The target is a phage head-tail adapter protein from Bacillota.

Target sequence: MPIYNDGLFEVFEIIEDDSVQANTSLQSKDISMTYQELGISDRLRSDLDSHDIDIQLKIRVPYVKGFIDSMSVLKIDEHYYKVYNIYHFVDSNGFKQSDITLVNWEGEYDEENGFCQCIK

Starting minibinder sequence: SNFLLEDLTKEQIHRVMNIMWKQAQKYSGGDDDKYTRAFMIGQRAMKKHAKKVKRLAKAGDWDAVAEFFDKVINQ

Backbone model:
Amino acid sequence: MPIYNDGLFEVFEIIEDDSVQANTSLQSKDISMTYQELGISDRLRSDLDSHDIDIQLKIRVPYVKGFIDSMSVLKIDEHYYKVYNIYHFVDSNGFKQSDITLVNWEGEYDEENGFCQCIK
Amino acid sequence: SNFLLEDLTKEQIHRVMNIMWKQAQKYSGGDDDKYTRAFMIGQRAMKKHAKKVKRLAKAGDWDAVAEFFDKVINQ
């Protein structure tokens, strides 16, 4: 039986308003889940660095197909991460799990209004 | 902004969450639709009955936490 004891995350979705600037914000999906932290192999890091992808964290979680997708943002310890990749699988003992690769989310969150503005 | 189980220690939160998803997987029996329903029921029940879940976790009554999630999922 898998055990997910390395941390906790909360799930958010990205919301774009209808304004001319197409402002973005984060809205909580009211989903919380624990995770197991995974190591990032030297080969994976090298492959992604060659494409300018700065992986921050890789986690293993209970099966999340239908709850989390590539448009999701995860909050861990006051930091926001964008989902880069999700891999769903069944382990050798028959338990469904998901591996999520996370990158730093570069949007700005306005706590007063909940809107983000991309800054170049 | 505030996590609803924030009065608990990290270990208590992890234990509650692991109990909830284990009950959801047990209920599902490998069926994705049953798992999805059970998982969301557990998430909503945790929010709706947060005071009860926190009280049981603070008391270390993990059998009662498991029974709580079992009952809400099987309704």

All structures and binding effects described here were predicted by computation, not measured.

## Design 1: M40L

The first substitution put leucine at Met40, in the binder's third helix, where it lay against target Ile31 and Phe67. The swap was predicted to be harmless. Leu40 reached the same hydrophobic pair, which probably explains the tolerance, although binder Phe39 lost touch with target Ile31. The starting sequence remained the working design.

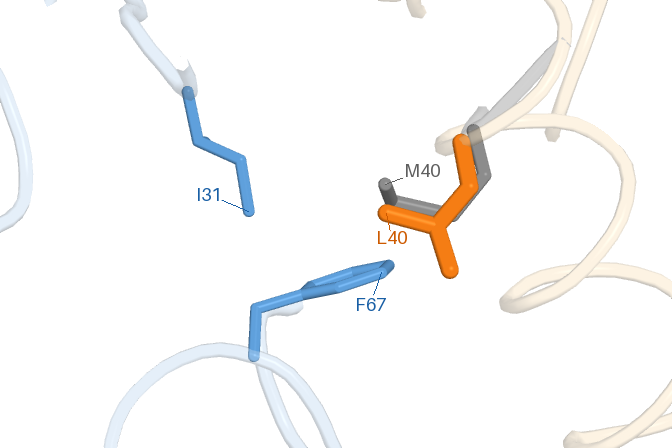
M40L beside target Ile31 and Phe67, with the old side chain gray, the new one orange and target residues blue. In every panel, a dashed line is a polar contact in that particular model; the text goes by what most predictions agree on, which may be fewer bonds.

## Design 2: Q43R

Binder Gln43, which rested on target Ile31 and hydrogen-bonded to the backbone of Ser32, became arginine. This design was predicted to bind worse and was dropped. It could not be placed reliably on the target, so a poor fit for the longer, charged side chain is only a guess.

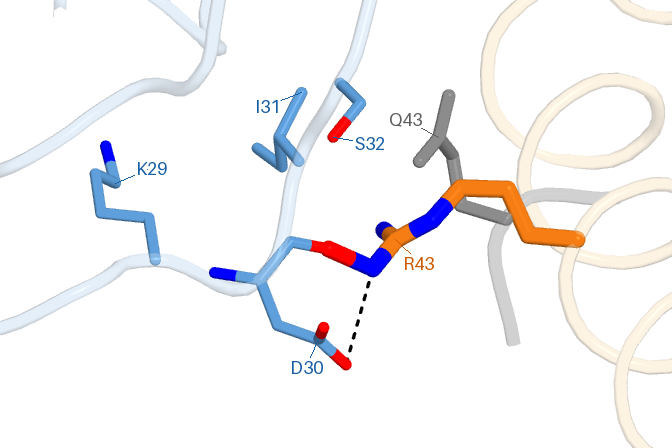
Q43R near target Asp30, Ile31 and Ser32.

## Design 3: Q43V

Valine was next to replace Gln43 beside target Ile31 and Ser32. The substitution was computed to be unfavorable, and glutamine stayed. Again the binding position was uncertain. A valine side chain cannot hydrogen-bond, which may have mattered in this otherwise unchanged binder.

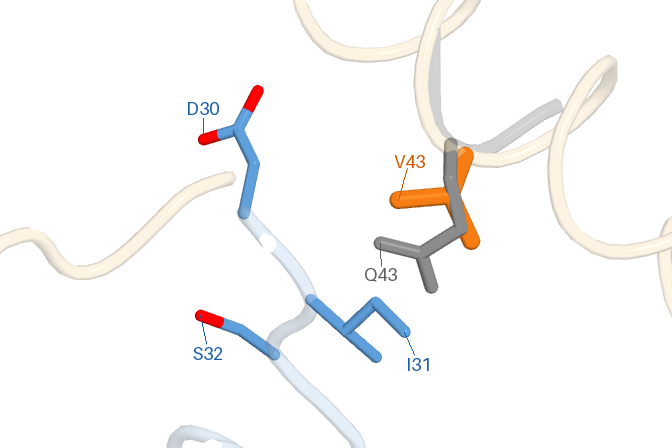
Q43V with target Asp30, Ile31 and Ser32.

## Design 4: F39Y and Q43I

Binder Phe39, nestled among target Ile31, Met33 and Phe67, became tyrosine, while Gln43 traded its hydrogen-bonding amide for isoleucine. Together they were expected to hurt, and neither was kept. No dependable model of the complex emerged, and the loss cannot be assigned to either substitution alone.

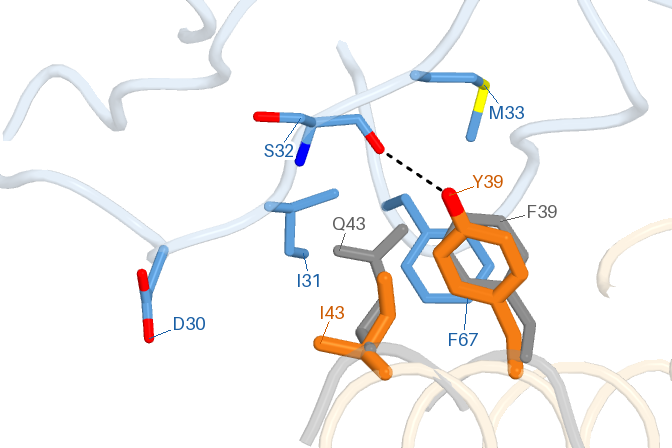
F39Y and Q43I alongside target Ile31, Ser32, Met33 and Phe67.

## Design 5: F39A

Alanine at binder position 39 removed the ring that met target Ile31, Met33 and Phe67. Predicted binding hardly changed, and Phe39 was retained. Ala39 reached only target Phe67, but binder Trp21 left target Pro2 and Tyr4 for Met33, and binder Asn18 gained a hydrogen bond to target Thr34. These adjustments may have offset the missing ring.

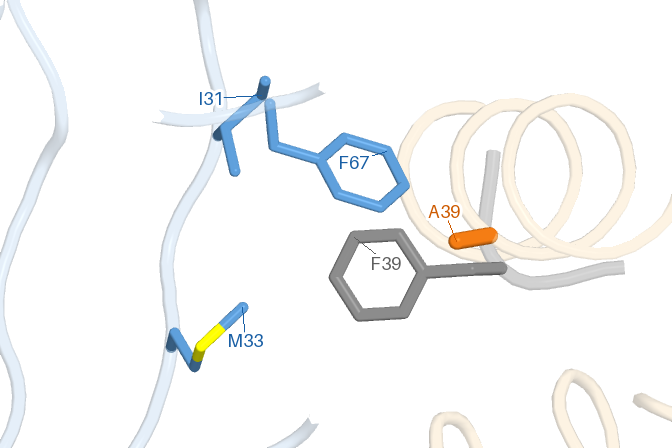
F39A facing target Ile31, Met33 and Phe67.

## Design 6: K22M

In the binder's second helix, Lys22 leaned on target Met1. Replacing it with methionine was computed to be neutral, so lysine stayed. Met22 touched target Phe95 as well as Met1, a gain perhaps canceled by losses elsewhere, including the hydrogen bond from binder Asn18 to the backbone of target Tyr4.

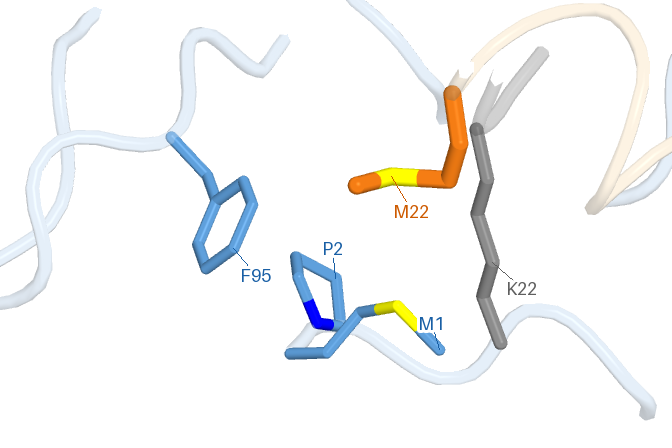
K22M near target Met1, Pro2 and Phe95.

## Design 7: M40Y

Tyrosine took the place of binder Met40, next to target Ile31 and Phe67. It was expected neither to help nor to hurt, and was not adopted. The ring met the same partners as methionine, suggesting that this site had room for extra bulk but little use for it.

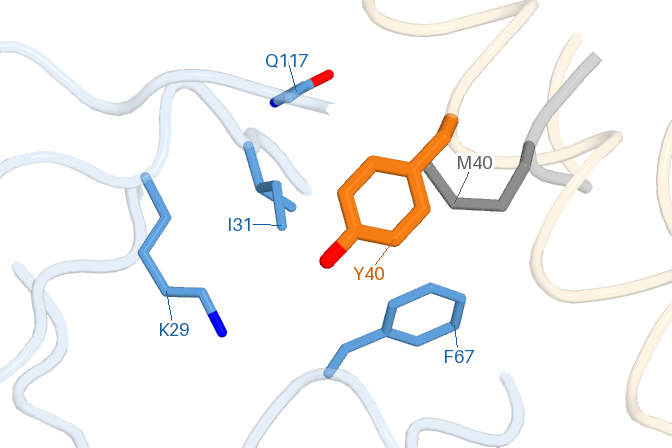
M40Y with target Lys29, Ile31, Phe67 and Gln117.

## Design 8: N18V and Q43V

Binder Asn18 hydrogen-bonded to target Asn5 and the Tyr4 backbone, as binder Gln43 did to the target's Ser32 backbone. Both became valine. The pair was predicted to be harmless, leaving the working design unchanged.

The binder shifted, settling Val18 against target Met1 and Tyr4, and Val43 against target Ile31 and Phe67. Since Q43V alone was unfavorable, N18V apparently compensated, perhaps by allowing an arrangement that relied more on hydrophobic contact.

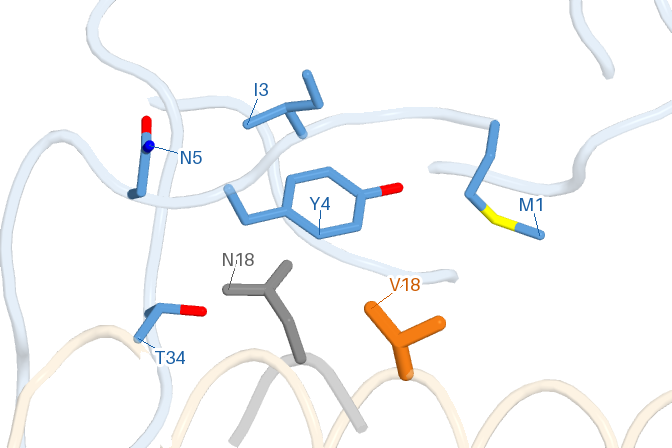
N18V among target Met1, Ile3, Tyr4, Asn5 and Thr34.

## Design 9: W21Y

Trp21, in the binder's second helix, lay against target Pro2, Tyr4 and Pro62. With tyrosine there, the binder was predicted to bind far better, and it became the working design.

Tyr21 gave up target Pro2 but held on to Tyr4 and Pro62, and it hydrogen-bonded to both the backbone and side chain of target Thr34. The likely advantage is that tyrosine keeps an aromatic face while placing a hydroxyl, able to donate and accept hydrogen bonds, at the target's strand.

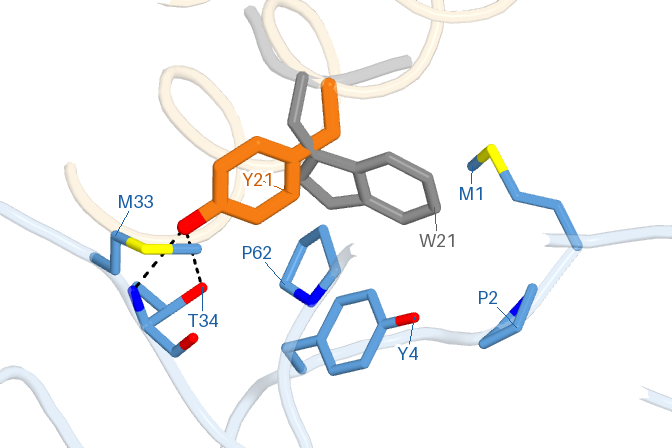
W21Y surrounded by target Pro2, Tyr4, Met33, Thr34 and Pro62.

## Design 10: N2H and L5E

Near the binder's N-terminus, loop residue Asn2 only grazed target Glu10, and Leu5 in the first helix had no lasting target contact. They became histidine and glutamate, respectively. The combination was predicted to stabilize the complex and was carried forward.

His2 lay against target Leu8, Glu10 and Ser32 and hydrogen-bonded to that serine, while Glu5 just brushed Leu8. The histidine's fit against these strands offers a plausible explanation, but neither substitution was tested alone.

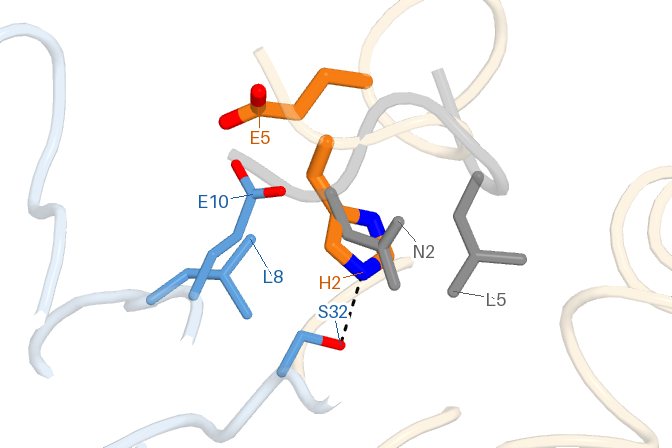
N2H and L5E by target Leu8, Glu10 and Ser32.

## Design 11: M40L

Leucine again replaced binder Met40, which by now contacted only target Ile31. This time the substitution was computed to be favorable, and it joined the working design.

Leu40 itself scarcely reached Ile31. Earlier in the helix, however, binder Asp33 formed a salt bridge with target Lys65, and binder Asp32 settled against target Lys65 and Lys96, although hydrogen bonds to target Tyr63 were lost. The benefit seems indirect, possibly a reseating of the helix that depended on the substitutions already adopted.

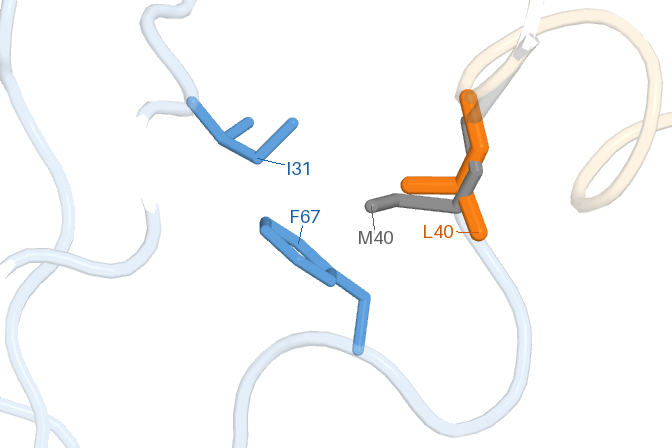
M40L opposite target Ile31 and Phe67.

## Design 12: E5D and L40G

Binder Glu5 and Leu40, in glancing contact with target Leu8 and Ile31 respectively, became aspartate and glycine. The pair was predicted to destabilize the complex severely and was discarded.

Asp5 had no stable partner, Gly40 only skimmed target Phe67, and the salt bridge from binder Asp33 to target Lys65 disappeared. Both new residues favor helices less than those they replaced, so either could have loosened the binder's framework.

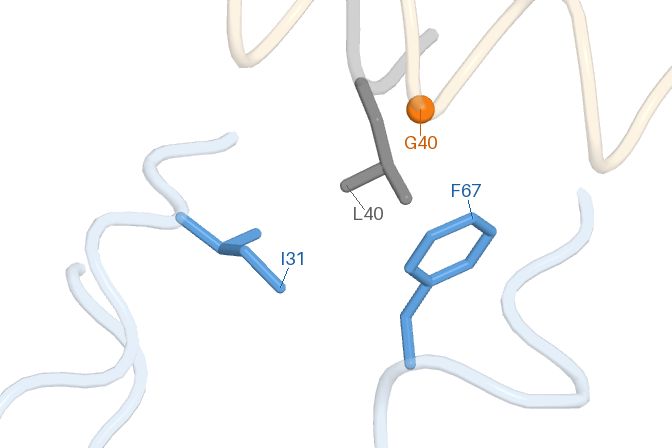
L40G near target Ile31 and Phe67.

## Design 13: D33Y and T36Y

Tyrosines replaced binder Asp33, the salt-bridge partner of target Lys65, and binder Thr36, which touched target Val64 and hydrogen-bonded to the Lys65 backbone. This design was predicted to bind far worse and was set aside.

Tyr33 found no consistent contact, while Tyr36 lay on target Gly66 and Phe67. Binder Tyr35 and Phe39 also lost target Val64. The rings probably disrupted a close polar fit to this loop, though their separate effects are unknown.

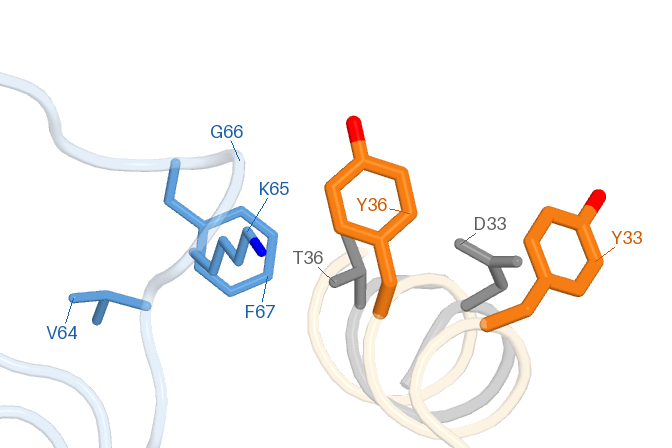
D33Y and T36Y along target Val64, Lys65, Gly66 and Phe67.

## Design 14: Q25R

Binder Gln25, resting on target Met1 and Phe95, became arginine. The change was expected to make little difference, so glutamine remained. Arg25 kept the same neighbors and formed no salt bridge, suggesting that its charge had little to offer this nonpolar patch.

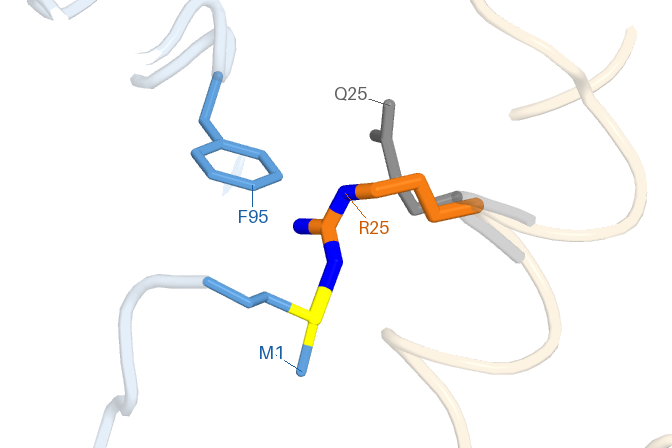
Q25R beside target Met1 and Phe95.

## Design 15: Y35F

Phenylalanine removed the hydroxyl from binder Tyr35, which sat against target Val64. The computed effect was neutral, and the working design stood. Phe35 contacted target Met1, Pro62 and Tyr63 instead, apparently an even trade.

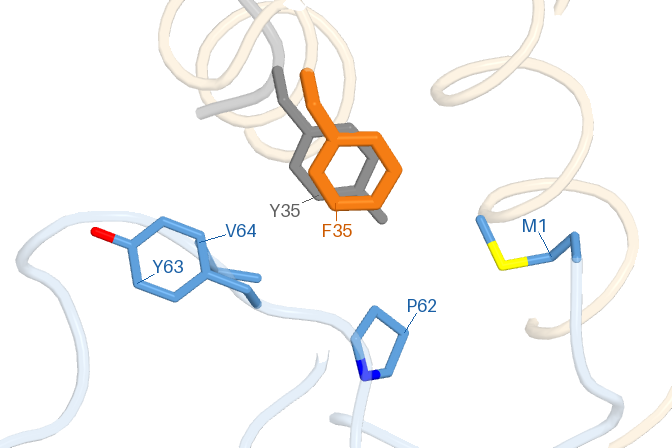
Y35F among target Met1, Pro62, Tyr63 and Val64.

## Design 16: I13V

Ile13, in the binder's second helix, made only faint contact with target Leu8. Shortening it to valine was predicted to be harmless, but brought no gain and was not kept. Val13 touched Leu8 just as lightly, consistent with a position at the edge of the interface.

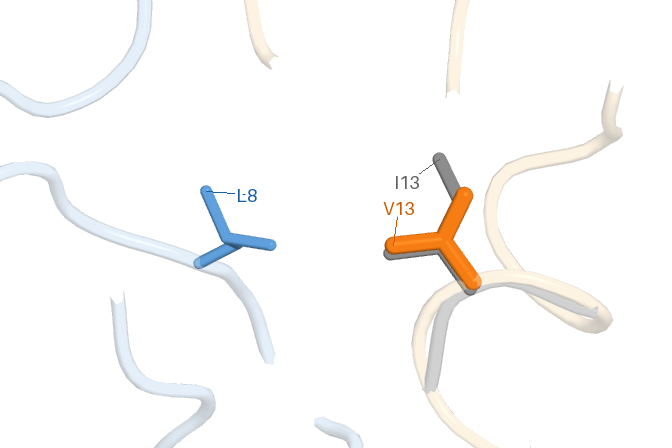
I13V next to target Leu8.

## What the target wants

The best design overall was design 11, carrying N2H, L5E, W21Y and M40L. It was predicted to bind far better than the start, with a confidently modelled interface.

Final sequence: SHFLEEDLTKEQIHRVMNIMYKQAQKYSGGDDDKYTRAFLIGQRAMKKHAKKVKRLAKAGDWDAVAEFFDKVINQ

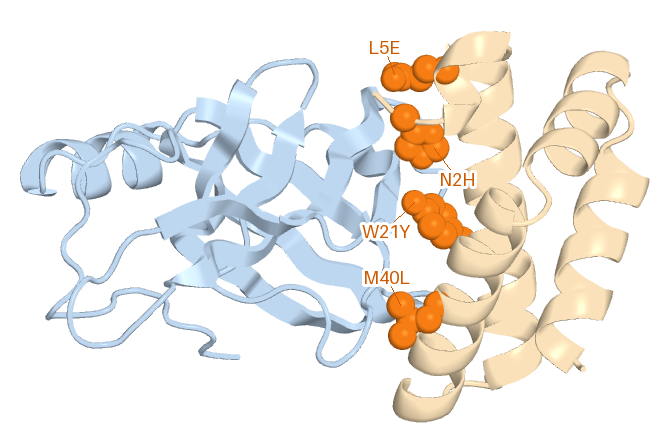
The final complex, with the target pale blue, the binder pale orange and side chains that differ from the start as orange spheres.

The predictions most clearly favor tyrosine at binder position 21, with its ring against target Tyr4 and Pro62 and its hydroxyl at Thr34. Binder His14, Met17 and Asn18 line the same region. At the binder's N-terminus, His2 and Glu5 are favored as a pair, with histidine reaching target Leu8 and Ser32.

On the binder's third helix, the models favor Asp32 and Asp33 opposite target Lys96 and Lys65, a small polar Thr36 at that loop's backbone, and helix-forming Leu40. Binder Gln43 suits the backbone of target Ser32, although valine was tolerated there alongside N18V. Binder Phe39 covers a hydrophobic patch, yet its ring was dispensable in the starting design, and binder positions 13, 22, 25 and 35 each accepted the substitution tried.

The predictions argue against replacing Gln43 alone with arginine or valine, and against combining F39Y with Q43I. They argue most strongly against the bulky pair D33Y and T36Y, and the potentially helix-weakening pair E5D and L40G.